# Mutations in a minibinder for fluorescence recovery protein

The target was fluorescence recovery protein from Betaproteobacteria.

Target sequence: MQTNELTRNLNWSSAEKKIARAAFDAALERERAAARREVERILLSSPDSAEIWHVRDYLNEKAREIDTKYDYRYSVLIDVFALLVAQGWLTLDELMGLHSEKLGLIQAASAYWGKRDA

Starting binder sequence: SDELKRQLREAERRAERAIRRAGREADELEGEENEEAIEAGIQLQVVLLEYLILLQDALEAGDEEAFQKTLEEMYEYIDQQ

Here is the predicted structure of the unmutated complex.
């Protein structure tokens, strides 16, 4: 029927942009820190010097994942945040302050992605 | 059905590519056109999520006919964007 200005609340305000940047950066740091811990785990699990090639392969795949996942464009941030929440790198609480429609979409998309490899 | 699961993952990748393409196109615009394109990209995400949920439901129900129809509608929708 009639559309109204409620559909316009999907734009990102200045306050929302600050929240988004902080959440994005925090998730990225957590994922990088976890990758560092996984490398440590791999090396400590075996004294075999060839494990350096296992680490190389792990880091190559992790780098590819991060490079494609962390896309800071406002047009795709809802998709990015939904995936990060689903994977546990970010919580919905860290996104509080975003407009409720963005939070609802992030939550719904996160529920979808969280069931894929569970 | 392993084939349907493969098709669902392909649909997910195609949705991701469509969303990212819309983002790149929005970035090439300025001002009000950029804002309108961002809203269109978010609407695209809403529609594609709904299709993916329908595909997942059909997969879980074992309803291959519903799955294939939904997949064709989704790809047609993407192609029109």
């Amino acid at each position: 029927m009639q559309t109204n200005e409620l559909t316009r609340n999907l734009n990102w305000s200045s306050a929302e942009k600050k929240i988004a940047r902080a959440a994005f950066d925090a998730a990225l740091e957590r994922e990088r820190a976890a990758a560092r811990r996984e490398v440590e785990r791999i090396l400590l699990s075996s004294p075999d010097s060839a494990e350096i090639w296992h680490v190389r392969d792990y880091l190559n795949e992790k780098a590819r994942e991060i490079d494609t996942k962390y896309d800071y464009r406002y047009s795709v941030l809802i998709d990015v945040f939904a995936l990060l929440v689903a994977q546990g790198w970010l919580t919905l609480d860290e996104l509080m302050g975003l407009h409720s429609e963005k939070l609802g979409l992030i939550q719904a998309a996160s529920a979808y992605w969280g069931k894929r490899d569970a | 059905s392993d084939e349907l699961k493969r098709q669902l993952r392909e649909a997910e990748r195609r949705a991701e590519r469509a969303i990212r393409r819309a983002g790149r196109e929005a970035d090439e615009l300025e001002g009000e056109e950029n804002e309108e394109a961002i809203e269109a990209g978010i609407q695209l995400q809403v529609v594609l999520l709904e299709y993916l949920i329908l595909l997942q439901d059909a997969l879980e129900a074992g309803d291959e006919e519903a799955f294939q129809k939904t997949l064709e509608e989704m790809y047609e929708y993407i192609d029109q964007q």

All structures and mutational effects described here were inferred from computational predictions, and none was measured.

## Step 1: R9->E

The mutation R9->E, in the binder's first helix, was predicted to be tolerated, with essentially no change in rank. R9 had sat near the like charge of target R116. Glutamate removed that potential repulsion but only grazed R116, which may explain the lack of gain. The parent sequence was kept.

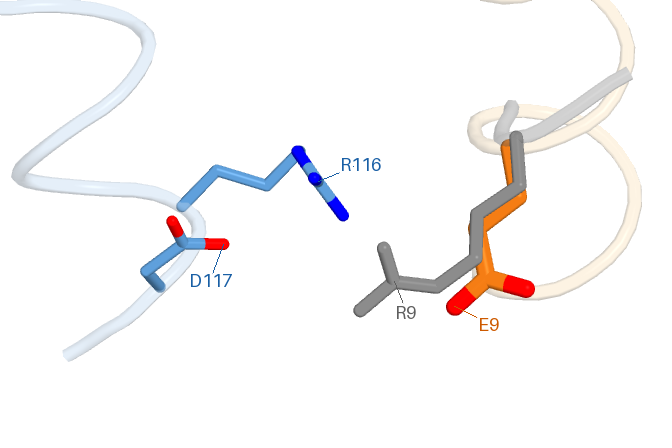
R9->E is shown near target R116 and D117, with the old side chain in gray, the new one in orange and target residues in blue. Dashes in these pictures mark polar contacts in a single prediction; the text goes by what most predictions agree on, which may be fewer bonds.

## Step 2: L8->Y

With L8->Y in helix 1, the binder ranked far lower, and the mutation was dropped. L8 had made only marginal contact with target Y112. The larger, more polar tyrosine may have fitted poorly, but the variant had no reliable modelled pose from which to judge.

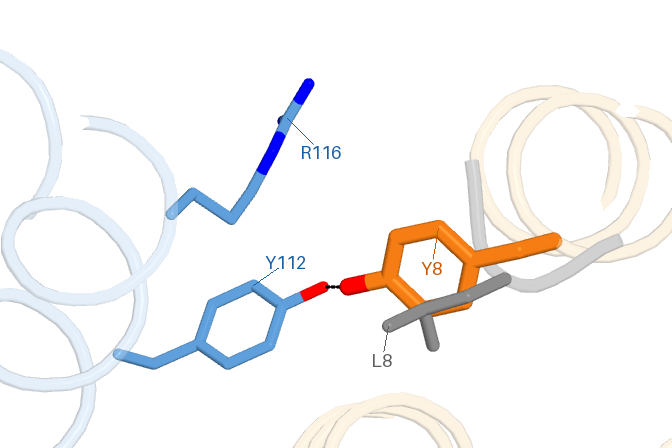
L8->Y is shown with target Y112 and R116.

## Step 3: L49->A

The helix 2 mutation L49->A was predicted to impair binding severely and was discarded. L49 had rested against target A108, A109 and Y112. The variant could not be placed with confidence, plausibly because a methyl group was too small to cover this nonpolar patch.

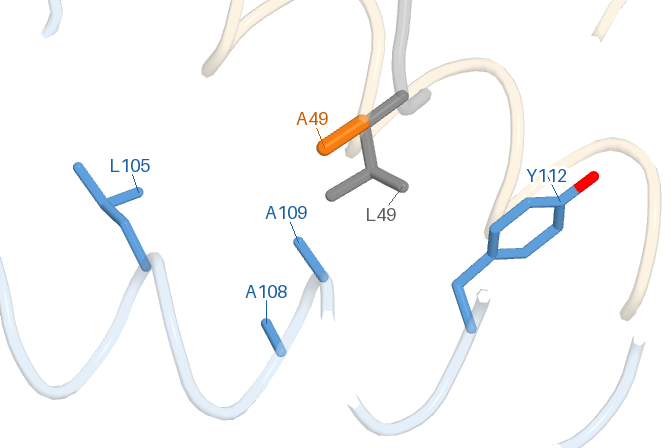
L49->A is shown with target L105, A108, A109 and Y112.

## Step 4: E39->N

E39->N, in helix 2, ranked lower than the parent sequence and was not kept. E39 had only brushed target T7 and N11, and the shorter, neutral asparagine left the binder's placement uncertain. Such faint contacts did not explain the loss.

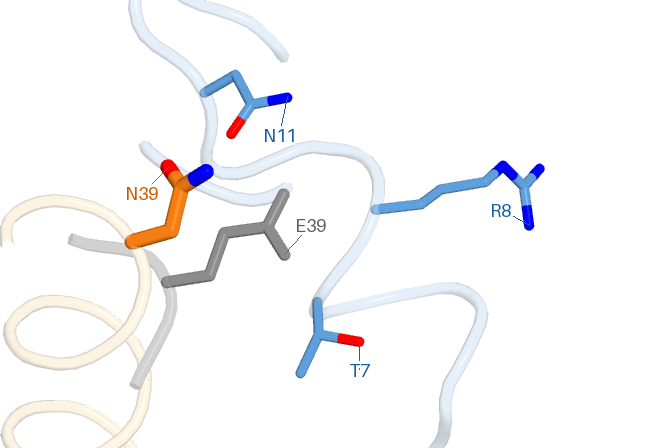
E39->N is shown with target T7, R8 and N11.

## Step 5: G23->A

G23->A in helix 1 was predicted to improve binding, giving a new parent sequence. Glycine had scarcely reached target R73, S75 and V76, whereas alanine's methyl group lay against R73. Alanine also favors a helix more than glycine does, and both effects may have helped.

The binder shifted: its L8 settled against target Y112, and its I42 against Y74 and S75. In exchange, binder E12, D27 and I38 lost their packing with target W113, R73 and S75, respectively.

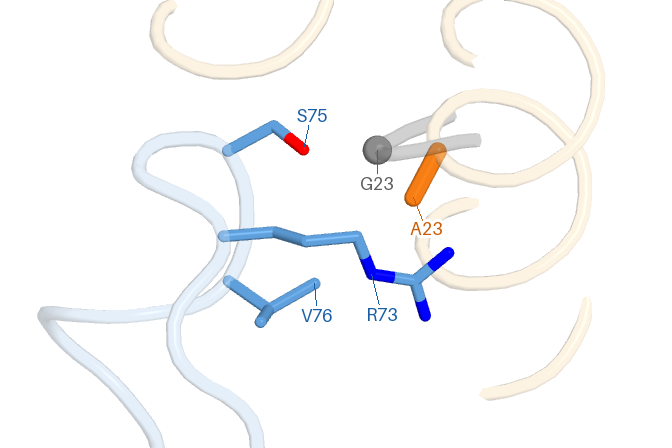
G23->A is shown with target R73, S75 and V76.

## Step 6: D27->E

The binder carrying D27->E was predicted to bind more weakly, so aspartate stayed. From helix 1, D27 had formed a salt bridge with target R73, while the longer glutamate merely lay against it. The pose moved, and binder R20 lost its salt bridge to target D71. Side-chain length apparently mattered even with the charge preserved.

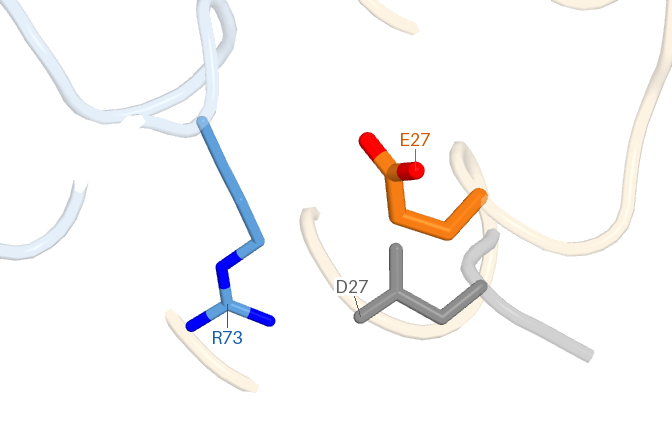
D27->E is shown with target R73.

## Step 7: K5->E

K5->E, near the start of helix 1, ranked far higher and was carried into the parent sequence. Lysine had made no lasting contact with the target, but glutamate formed a salt bridge with target R116. Other binder residues gathered around the same arginine: L8 moved onto it from target Y112, and Q56 hydrogen-bonded to it. Binder E12 also regained contact with target W113. The charge reversal seemed to secure this whole end of the interface.

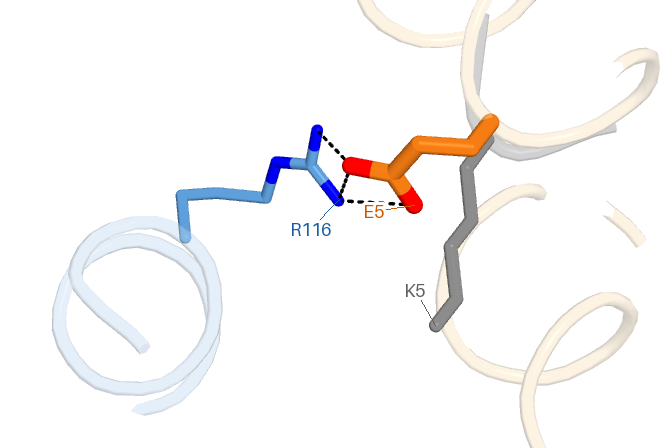
K5->E is shown with target R116.

## Step 8: I42->M

I42->M in helix 2 was predicted to be highly damaging and was rejected. The branched isoleucine had fitted against target L10, Y74 and S75. Flexible methionine kept L10 and S75 and traded Y74 for W12 and I78, but binder Q45 lost its hydrogen bonds to the backbone of target L77 and I78. The extra reach may have come at the expense of the neighboring fit.

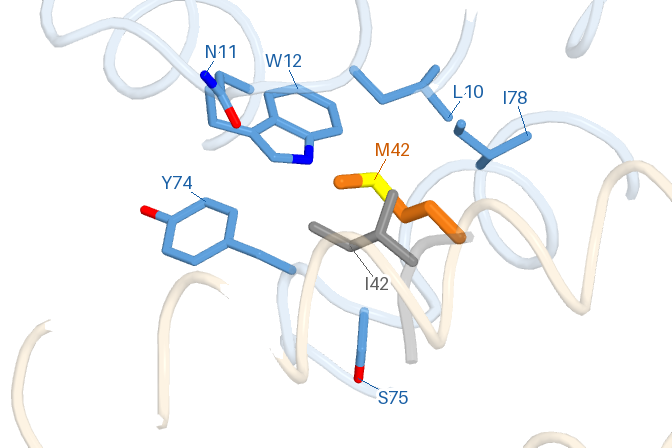
I42->M is shown with target L10, N11, W12, Y74, S75 and I78.

## Step 9: I19->L

A lower rank followed I19->L in helix 1, and the parent sequence stood. Isoleucine had nestled against target V76, whereas leucine only skimmed V76 and D79. Binder Q45 also lost its hydrogen bond to the backbone of target L77. Since the two side chains are isomers, the position of the branch was the likely difference.

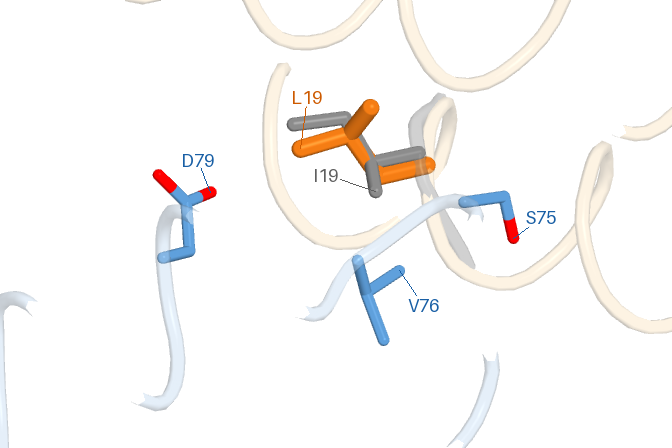
I19->L is shown with target S75, V76 and D79.

## Step 10: E16->L

The helix 1 mutation E16->L ranked far lower and was set aside. Glutamate had hardly touched target W113, and leucine made a real nonpolar contact with it. However, binder A23 lost its contact with target R73, and binder I42 lost those with Y74 and S75. The local gain apparently did not repay the looser fit elsewhere.

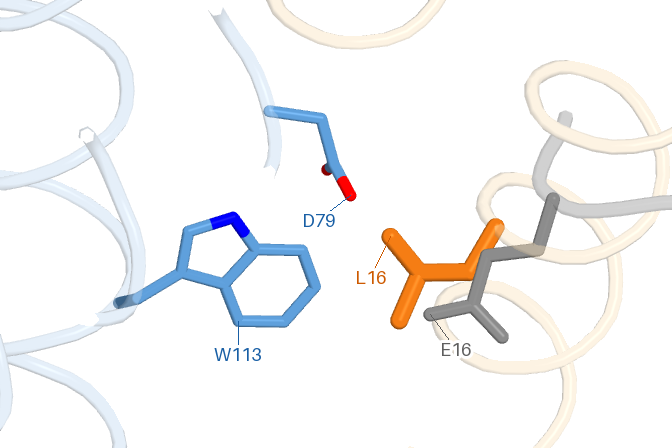
E16->L is shown with target D79 and W113.

## Step 11: Q43->S

Q43->S in helix 2 was predicted to be tolerated, ranking about level with the parent sequence, which was retained. Glutamine had leaned on target L10, and the small serine made no persistent contact. That interaction therefore seemed to contribute little.

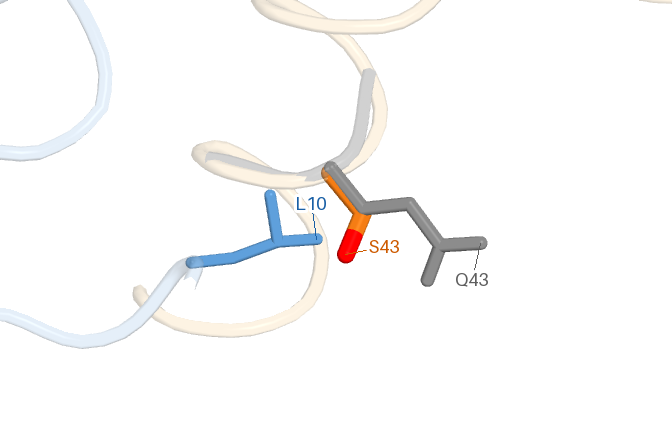
Q43->S is shown with target L10.

## Step 12: E50->R

E50->R, also in helix 2, was predicted to impair binding and was not adopted. Glutamate had formed a salt bridge with target R8. Arginine could not pair with another positive group and only grazed target E101 and L105, so the lost bridge was a likely cause.

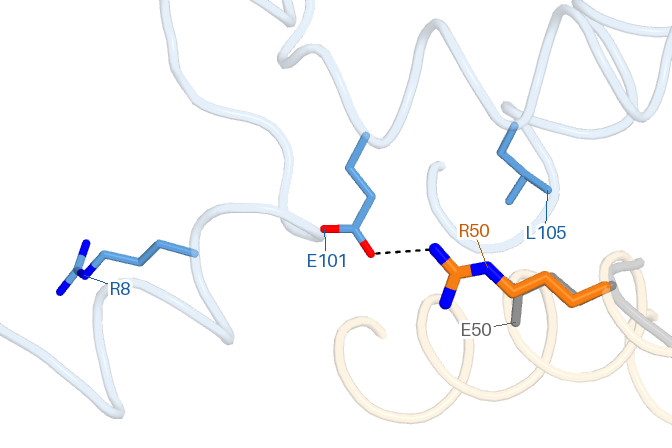
E50->R is shown with target R8, E101 and L105.

## Step 13: E5->M

With E5->M in helix 1, the binder was predicted to bind much more weakly, and glutamate was kept. Uncharged methionine gave up the salt bridge to target R116 and found no stable partner. The pose shifted, and binder L8 also left R116. This suggested that the earlier gain had needed the negative charge, beyond the mere removal of lysine.

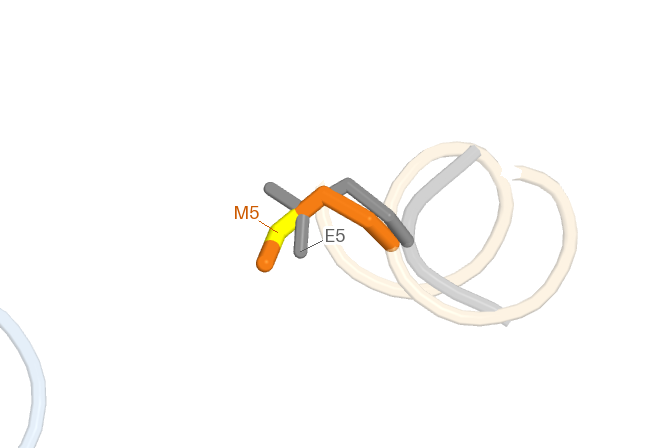
E5->M is shown with the old binder overlaid on the new pose and no target residue near enough to draw.

## Step 14: L49->F

L49->F in helix 2 ranked lower and was discarded. In this parent sequence, leucine lay against target D79. The aromatic ring instead reached target A109, Y112 and W113, while binder I42 lost contact with target Y74 and binder Q45 lost its packing with S75 and V76. Together with the alanine result, this pointed to a site best filled by a medium-sized nonpolar side chain.

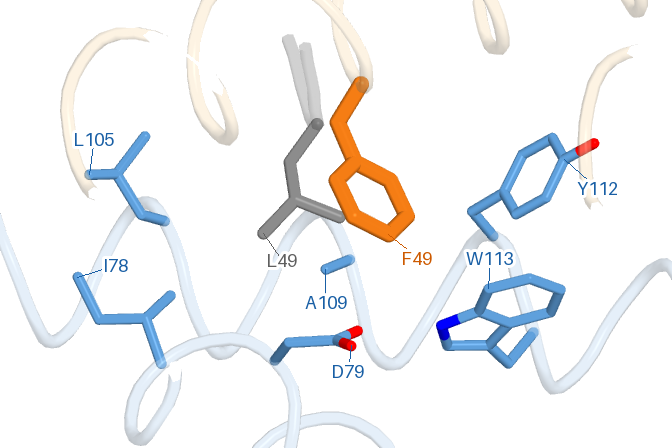
L49->F is shown with target I78, D79, L105, A109, Y112 and W113.

## Step 15: E5->R

The helix 1 mutation E5->R was predicted to be strongly damaging and was dropped. The salt bridge to target R116 disappeared, as did binder L8's contact with that residue. Like lysine and methionine, arginine held no steady contact, consistent with a need for an acid here.

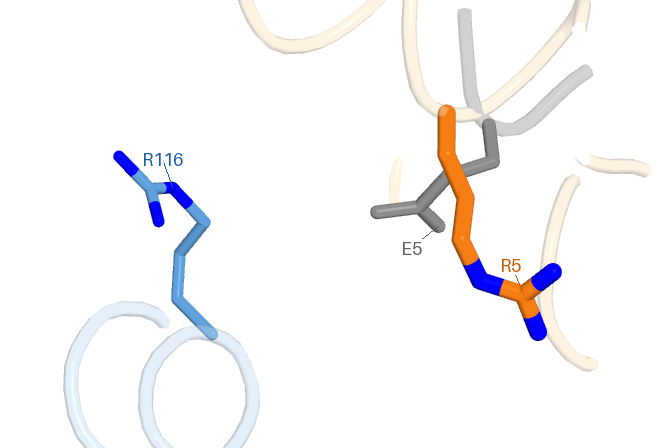
E5->R is shown with target R116.

## Step 16: E60->R

E60->R in helix 2 ranked far below the parent sequence and was rejected. Glutamate had both lain along target K115 and formed a salt bridge with it, whereas the like-charged arginine made only glancing contact. Binder E5 and L8 also lost their hold on target R116, suggesting that the contacts around these two basic residues supported one another.

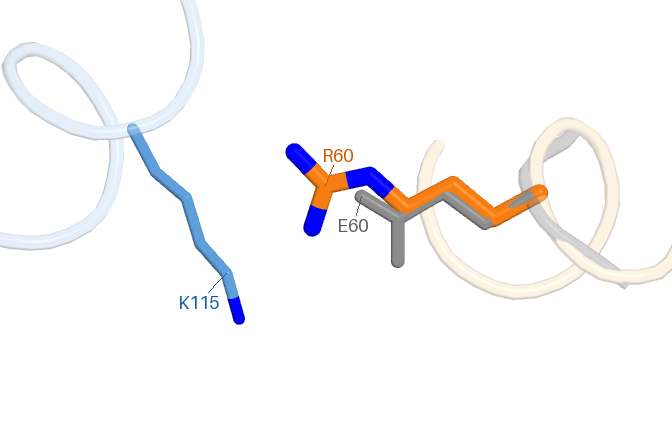
E60->R is shown with target K115, the old binder overlaid on the new pose.

## Step 17: Q45->T

The binder carrying Q45->T in helix 2 was predicted to bind much more tightly and became the parent sequence. Glutamine had hydrogen-bonded to the backbone of target S75, L77, I78 and D79 and packed against S75, V76 and I78. Threonine kept only the bond to S75.

Elsewhere, binder L49 gained contact with target A109 and binder E50 with L105, while binder I42 and I53 lost contact with Y74 and A109. The compact side chain may have let the helix seat better, although the contacts alone did not account for so large a gain.

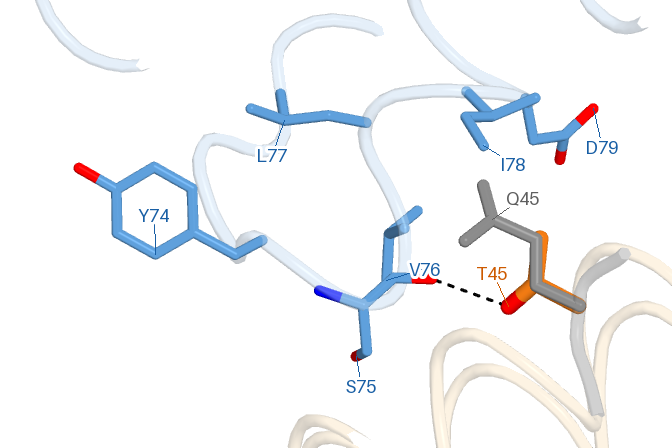
Q45->T is shown with target Y74, S75, V76, L77, I78 and D79.

## Step 18: E12->D

E12->D in helix 1 was predicted to weaken binding and was not kept. Glutamate had engaged three target residues, hydrogen-bonding to Y112, lying against W113 and forming a salt bridge with R116. Aspartate held only R116, and binder E5 and L8 lost their contacts with that arginine. The shorter acid seemed unable to span the site.

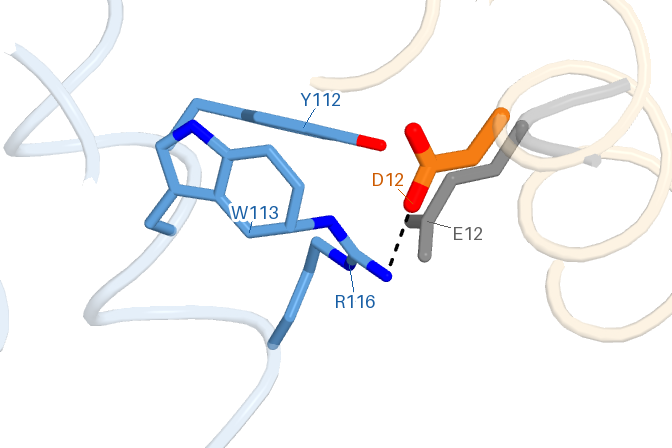
E12->D is shown with target Y112, W113 and R116.

## Step 19: E50->D

A far lower rank resulted from E50->D in helix 2, and glutamate remained. E50 had formed a salt bridge with target R8 and rested against M1 and L105. With aspartate, the binder took a different pose in which this residue just brushed target A108. As arginine had also fared worse, the position appeared to need both negative charge and reach.

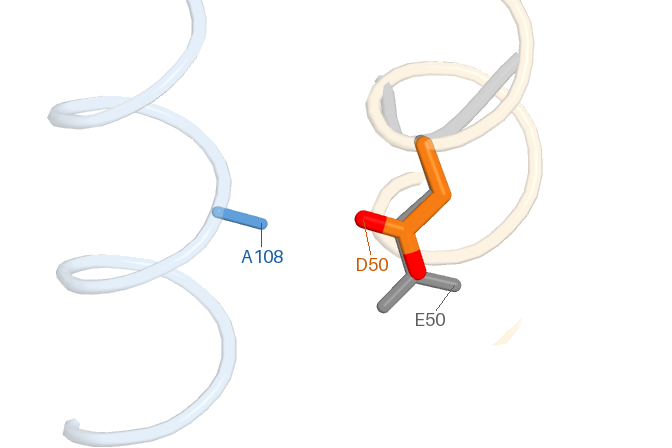
E50->D is shown with target A108, the old binder overlaid on the new pose.

## What the predictions favored

The best design came from step 17 and combined G23->A, K5->E and Q45->T. It ranked far higher than the starting binder, and its interface was predicted with confidence.

Final binder sequence: SDELERQLREAERRAERAIRRAAREADELEGEENEEAIEAGIQLTVVLLEYLILLQDALEAGDEEAFQKTLEEMYEYIDQQ

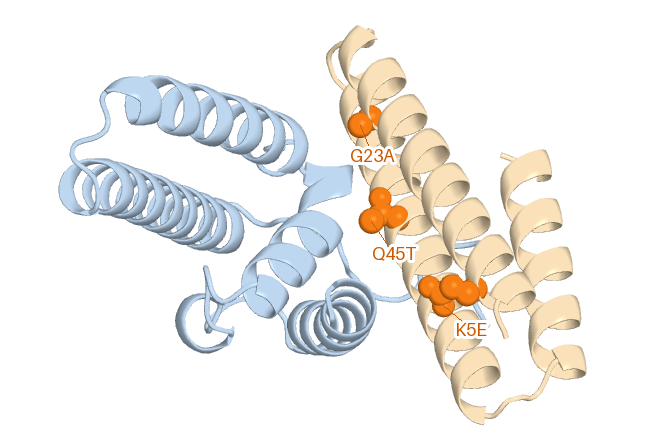
The final complex is shown with the target in pale blue, the binder in pale orange and the side chains that differ from the start as orange spheres.

The predictions favored acidic binder residues opposite the target's basic ones: E5 and E12 at R116, E60 at K115, E50 at R8 and D27 at R73. Length mattered as well, with glutamate preferred at 12 and 50 and aspartate at 27.

Among nonpolar contacts, they favored binder I19 against target V76, A23 against R73, I42 against L10 and S75, L49 against D79 and A109, and L8 against R116. At binder position 45, a compact threonine bonded to the backbone of target S75 was preferred to glutamine. Positions 9 and 43 each tolerated the one mutation tried.

The changes to avoid were removing or reversing the paired negative charges, altering the length of those acids, and replacing E39 with asparagine. The predictions also disfavored alanine at 49, leucine at 19 and tyrosine at 8. Methionine at 42, phenylalanine at 49 and leucine at 16 each touched more of the target yet ranked lower, so added contact was a poor guide to a better design.